# Side-chain edits in a nanobody against a DUF547 domain-containing protein

The starting design is a 119-residue nanobody that sits against a largely helical surface of its target, a DUF547 domain-containing protein from Flavobacteriaceae. All structures and binding outcomes here are computed rather than measured.

Target sequence: MQRITAVLVFIFFVSATPHPISYGKLPDERLEQQVPLDHSAWDLLLKKHVDAAGNVAYKQFAADSLALAQYLSFLTKNAPLESWTKQEKLAYYINLYNAATVKLILDHYPLKSIKDLKSPWGHKIVPLGKDTISLGHLEHRILRKMDDPRIHFAINCASYSCPKLLNEAFISSTIDTQLDKAARGFINDPSRNQLSGPEVSLSQIFKWYKKDFTKNGSLTAYINRYSTKVLSSDTKISYLKYNWALNEKQ

Starting design: EVQLVESGGGLVQPGRSLTLSCAASGFTFRYKLMGWYRQAPGKQRELVAAISGGGTDYADSVKGRFTISRDNAKNSIYLQMNSLRPEDTALYYCARILGLGPFSDYNYWGQGTQVTVSS

A model of the two together, with the target as the first chain:
Amino acid sequence: MQRITAVLVFIFFVSATPHPISYGKLPDERLEQQVPLDHSAWDLLLKKHVDAAGNVAYKQFAADSLALAQYLSFLTKNAPLESWTKQEKLAYYINLYNAATVKLILDHYPLKSIKDLKSPWGHKIVPLGKDTISLGHLEHRILRKMDDPRIHFAINCASYSCPKLLNEAFISSTIDTQLDKAARGFINDPSRNQLSGPEVSLSQIFKWYKKDFTKNGSLTAYINRYSTKVLSSDTKISYLKYNWALNEKQ
Amino acid sequence: EVQLVESGGGLVQPGRSLTLSCAASGFTFRYKLMGWYRQAPGKQRELVAAISGGGTDYADSVKGRFTISRDNAKNSIYLQMNSLRPEDTALYYCARILGLGPFSDYNYWGQGTQVTVSS
């Protein structure tokens, strides 16, 4: 007589206790299913620690360094596939660049400037798939090869004169609007470009990456796409000193 | 140079407790991501517990039994291990965490302290 078997069947297989290990999940067949990827973990960190001016509360951000490491691990496990759209790849690589830069600063905090680090763009510190690349590789061999000069207003080098770190993640469905917002915000920011008067003083970003901005016309033509002030073709251009001080919220 | 020195390992009976300590030097300790890893014989090294400036996380196998804490004045982290089981037997490492999962090879590691849970 098997009376205990009915009770055994309804002890309810406490297999309903899903206890995922918070990190190091095993690979599975779902790698390609998560397009567009969910960048909300990064969006939350940005909203919490980055103000509207793009200043970063690095001391407070360090309290969430585990969450940042978990986001970077998530990106590593979900590297872009060839089948991804350009927008999906742009969102991924820009978010990866910015998150890895914040992590670099946190790993060395307190820090007065990213320039105080030895070769901050040359060291292989960016996890990508099964490999580790440098920030320089990600910028010059991936992002710049994607033929969208607006990335130069979206990636942040942790410095005062950089394009501001947006307090929102880049999302594939809105990235074109976000990149235009970043371009307009940077070009029209008087602390980064001085567009008034007979001569203009531009950010070093326009000097360093001039080739990217001039593929389809002059530099002034490119700037005029976004500027509230029209530059003439005769405009004299000089370049501002670049302030490498940390973009830290005081 | 980064140095991490573990202590407090030993032989204990199942159901007992141990506290591991890790003294850190060679870097600014406050707010840095730290953790405890363990490696059982024939197994891969696994993260047991992690602590940032304000948050903690645990492997599912130790939740409710183990507690990580830090003392920034002493540049130290601790692992309180309660209700120890034979499967907790491992070499326990303190880590300065720079990467998770396959990228944990970039971490700074201590020498390890042995915990053996056996009757």

Numbering runs sequentially along each chain, without an antibody scheme. In the binder's CDR1 loop, Y31 rests on target K59, and L33 on target S65 and L66. Binder K32 lies against target D107 and hydrogen-bonds to the backbone of target Y109. In CDR2, S52 hydrogen-bonds to the backbone of target A63, and D57 touches target L66.

In CDR3, R96 hydrogen-bonds to the backbone of target D107, while L98 leans on that residue and makes a backbone hydrogen bond to target K103. Binder L100 covers target A69 and Q70, and binder F103 meets target T76 and P127. Each variant is made from the current lead, the best design so far, and compared with it.

1. Is the Y31→V variant predicted to bind more tightly than the starting design? Result: No; predicted binding is weaker. Tyrosine lays a broad ring against target K59, whereas the valine variant cannot be placed with confidence. A short, branched side chain probably lacks the reach to cover the lysine.

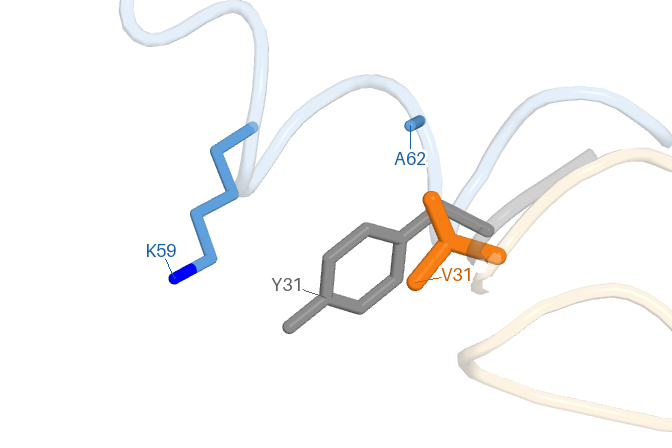
Y31→V beside target K59 and A62, with the old side chain gray, the new one orange and target residues blue. The close-ups each come from a single predicted structure, whose polar contacts are dashed; the discussion ignores those that don't recur across predictions.

2. Is L100→F expected to enhance or reduce affinity? Result: It is expected to reduce it. Leucine fits against target A69 and Q70, and with phenylalanine no reliable binding arrangement emerges. Both are hydrophobic, so the rigid ring may be a poor shape for this stretch of helix.

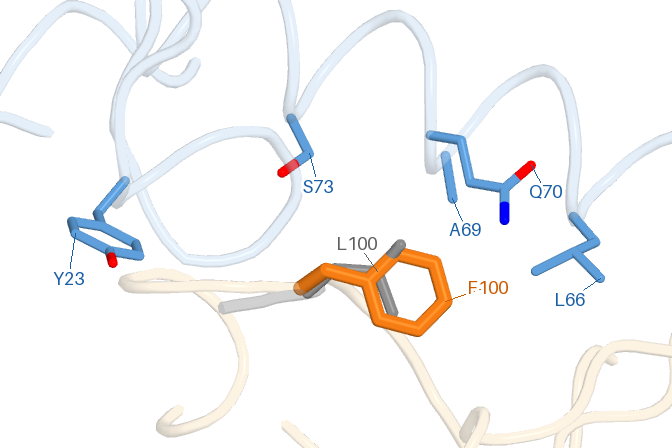
L100→F with target Y23, L66, A69, Q70 and S73.

3. In the model, does L100→S tighten or loosen the complex? Result: It loosens the modelled complex greatly. The binder's placement becomes uncertain. Small, polar serine probably cannot replace leucine's packing on target A69 and Q70, a loss that appears costlier than excess bulk.

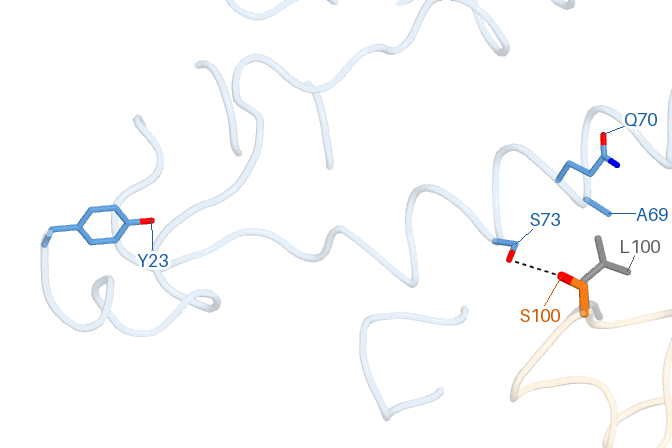
L100→S with target Y23, A69, Q70 and S73.

4. Does the S52→D variant outperform the current lead in predicted binding? Result: No; it underperforms by a wide margin. Serine sits against target A63 and hydrogen-bonds to its backbone, while the aspartate variant has no dependable pose. Aspartate is larger, charged and normally unable to donate a side-chain hydrogen bond, any of which could matter so close to the target backbone.

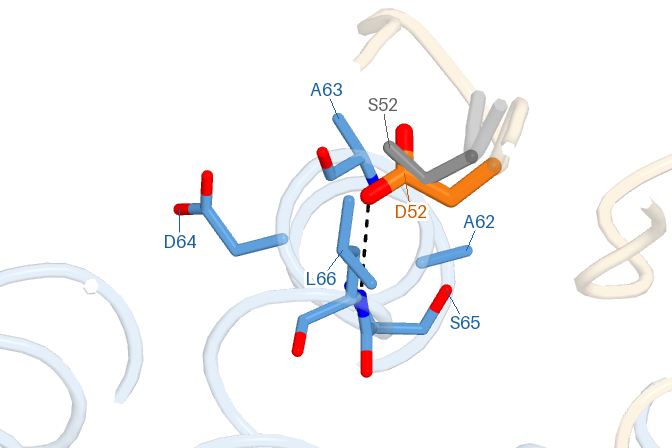
S52→D with target A62, A63, D64, S65 and L66.

5. How does Y31→Q affect predicted binding? Result: Unfavourably; predicted binding suffers severely. As with valine, replacing the ring on target K59 leaves the complex poorly defined. Glutamine is longer than valine, which suggests that reach alone is not enough and that the flat aromatic face matters. The starting design remains the current lead.

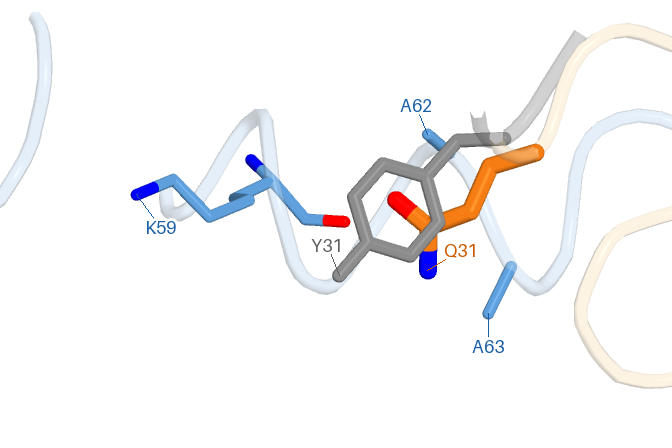
Y31→Q with target K59, A62 and A63.

6. In which direction is G99→F predicted to shift affinity? Result: Upward; predicted affinity rises. This CDR3 glycine has no consistent partner, whereas phenylalanine lies on I125 and P127 in a target strand. Binder F103 also gains target K130 and T132, while binder D57 loses target L66. Covering the nonpolar strand patch plausibly explains the gain, and the edit is carried forward.

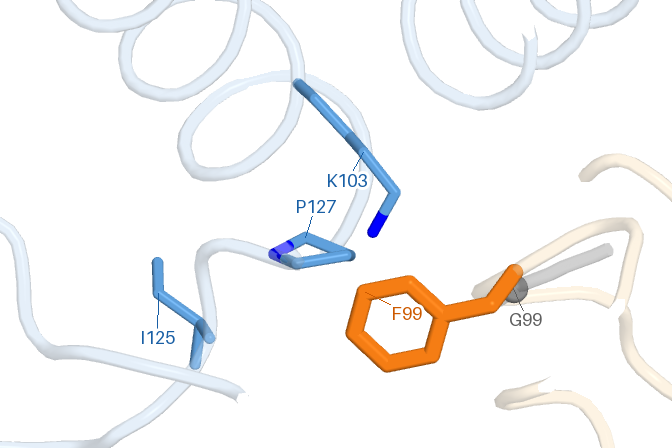
G99→F with target K103, I125 and P127.

7. Is the L33→S variant predicted to bind more tightly than the current lead? Result: No; predicted binding is far weaker. In the current lead, binder L33 meets target L66, leucine against leucine. Serine yields no trustworthy placement, probably because it offers too little nonpolar surface to sustain that contact.

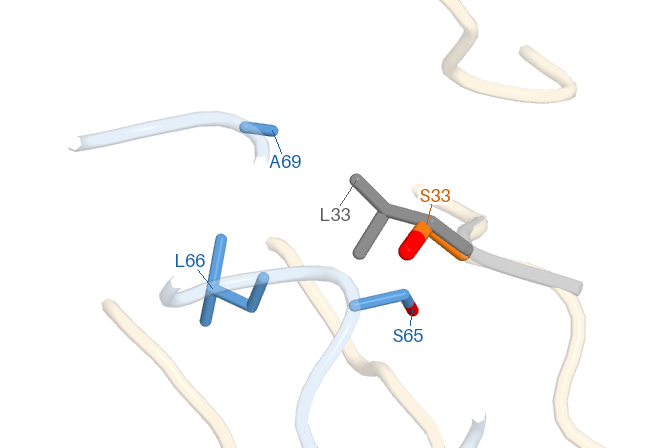
L33→S laid onto the earlier design's pose, with target S65, L66 and A69.

8. Is L98→E expected to enhance or reduce affinity? Result: It is expected to reduce it. The backbone hydrogen bond to target K103 survives, but a negative charge now lies near target D107, where leucine rests in the current lead. Binder K32 and R96 lose their hydrogen bonds to the target backbone, and binder T28 leaves target P110. Repulsion likely unsettles this region, outweighing gains between binder G53 and target A62 and between binder D57 and target L66.

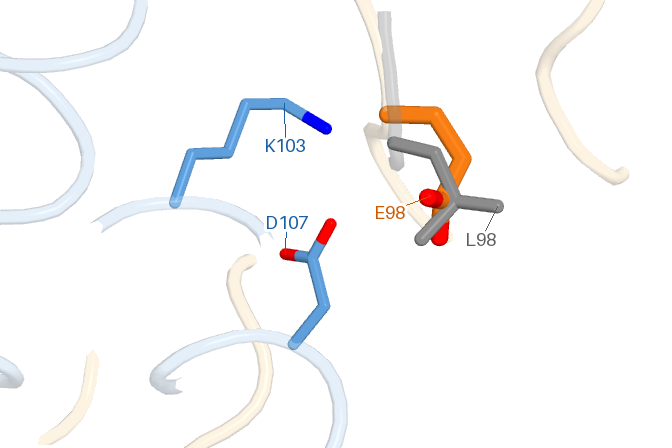
L98→E with target K103 and D107.

9. In the model, does Y106→K tighten or loosen the complex? Result: It tightens the modelled complex greatly. This CDR3 tyrosine only grazes target T132, while lysine settles against it, perhaps helped by its flexible chain. That modest change in contact does not fully explain so large a gain. The variant becomes the current lead.

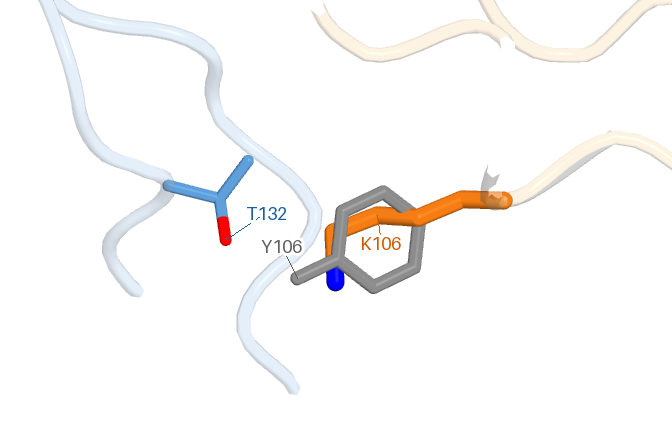
Y106→K with target T132.

10. Does the F99→M variant outperform the current lead in predicted binding? Result: No; the two are on par. Methionine keeps the contact with target I125 and trades target P127 for T132. The strand patch seems to accept a sizeable hydrophobic side chain with or without a ring. Binder F99 stays.

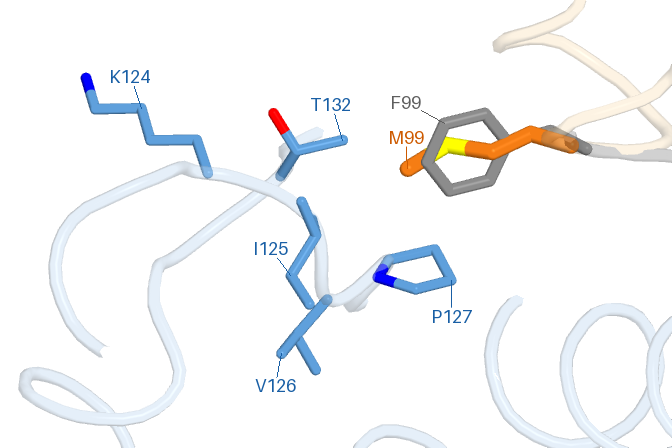
F99→M with target K124, I125, V126, P127 and T132.

11. What is the effect of T28→M on predicted binding? Result: Neutral; it is essentially unaltered. Threonine and methionine both rest on target P110 from this CDR1 position. The longer chain finds no additional partner, and threonine is retained.

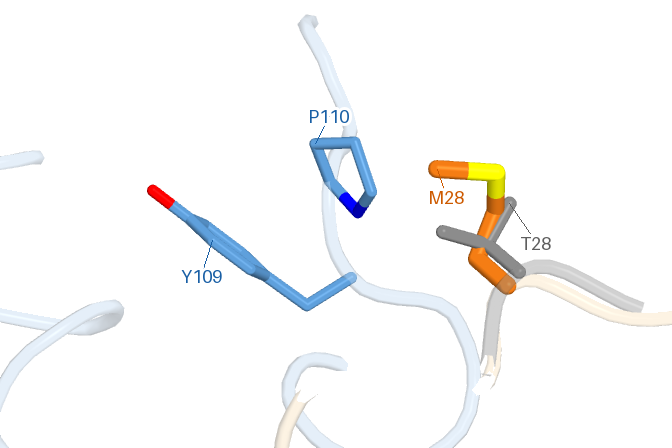
T28→M with target Y109 and P110.

12. In which direction is R96→K predicted to shift affinity? Result: Neither; predicted affinity is about the same. Lysine only brushes target D107 and lacks arginine's hydrogen bond to its backbone. Meanwhile binder S52 and L100 pick up target L66, and binder P102 picks up target T76. These contacts, or the conserved positive charge, may compensate. The current lead keeps arginine.

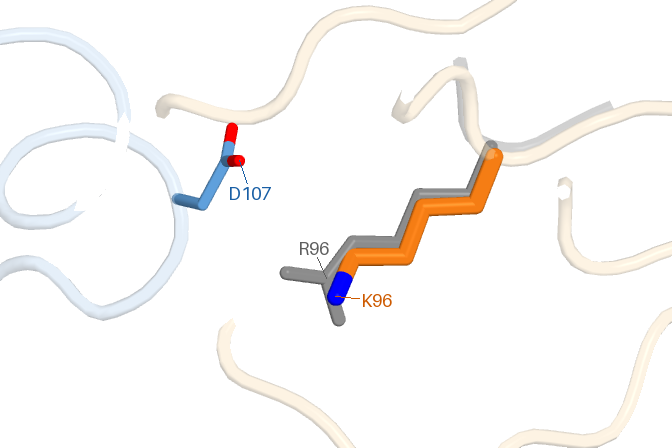
R96→K with target D107.

13. Is the L100→N variant predicted to bind more tightly than the current lead? Result: No; predicted binding is weaker. Asparagine still touches target A69 and adds a backbone hydrogen bond to target S73, but gives up target Q70. Binder F99 also loses target I125, although binder P102 gains target T76 and K77. Taken with the phenylalanine and serine variants, this suggests that leucine's shape and nonpolar character both count.

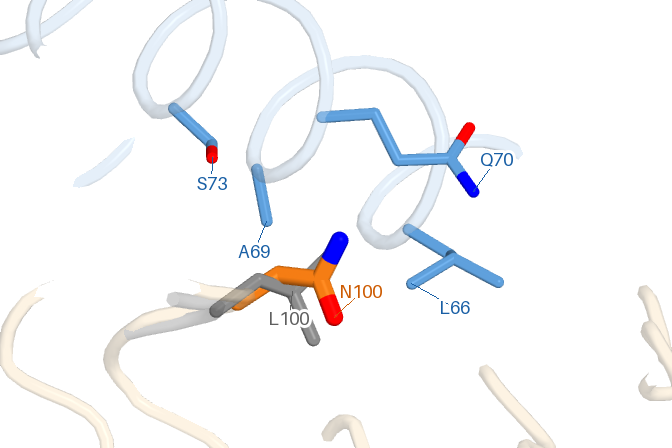
L100→N with target L66, A69, Q70 and S73.

14. Is K32→W expected to enhance or reduce affinity? Result: It is expected to reduce it sharply. Lysine runs alongside acidic target D107 and hydrogen-bonds to the backbone of target Y109. The tryptophan variant has no convincing pose, probably because a bulky, neutral ring cannot mimic that slender, charged side chain.

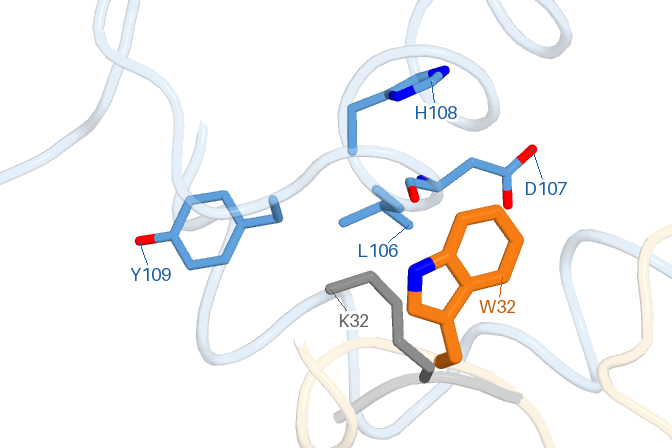
K32→W laid onto the earlier design's pose, with target L106, D107, H108 and Y109.

15. In the model, does P102→I tighten or loosen the complex? Result: It tightens the modelled complex. Proline at this CDR3 position scarcely reaches target T76, whereas isoleucine lies against K130 in a target loop. Packing along the lysine's hydrocarbon stem may help, as may freeing the backbone from proline's ring. The edit is carried forward.

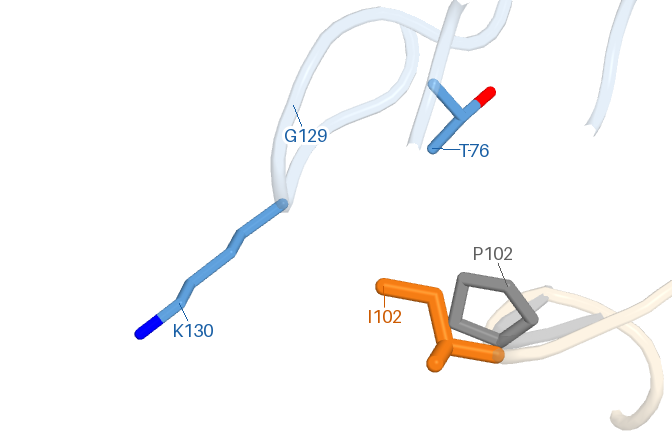
P102→I with target T76, G129 and K130.

16. Does the L33→T variant outperform the current lead in predicted binding? Result: No; it falls far short. Leucine covers target S65 and L66. Threonine hydrogen-bonds to the former and still touches the latter, which binder S52 now meets too, so the contacts alone do not explain the drop. As with serine, the likely cost is lost hydrophobic bulk. Leucine stays.

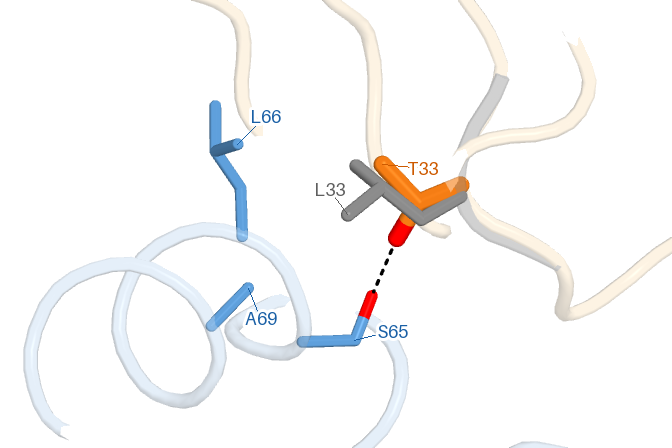
L33→T with target S65, L66 and A69.

The best design overall carries G99→F, P102→I and Y106→K. It is predicted to bind far better than the starting design, and its interface is modelled with confidence.

Final design: EVQLVESGGGLVQPGRSLTLSCAASGFTFRYKLMGWYRQAPGKQRELVAAISGGGTDYADSVKGRFTISRDNAKNSIYLQMNSLRPEDTALYYCARILFLGIFSDKNYWGQGTQVTVSS

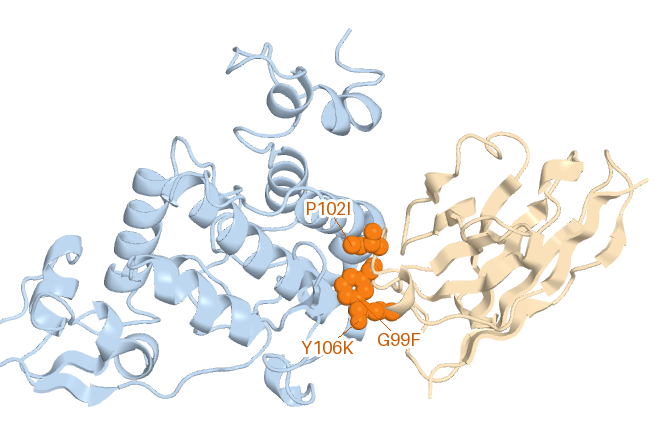
The whole final complex, with the target pale blue, the binder pale orange and the side chains that differ from the start as orange spheres.

Against the target's helices and the adjoining loop, the predictions favour a binder with an aromatic ring at 31, a slender positive side chain at 32, a small hydrogen-bond donor at 52, and leucines at 33, 98 and 100. Toward the target's strands and the loop between them, they favour a substantial hydrophobic residue at binder position 99 (phenylalanine or methionine), isoleucine at 102 and lysine at 106. Binder F103 also packs there, though no variant tests it. Methionine is tolerated at binder position 28, and lysine at 96.

The predictions disfavour losing the binder's ring at 31, tryptophan at 32, small polar residues at 33, acidic residues at 52 or 98, and a polar residue or phenylalanine at 100. At 33 and 100, a new hydrogen bond does not appear to make up for a well-fitted leucine.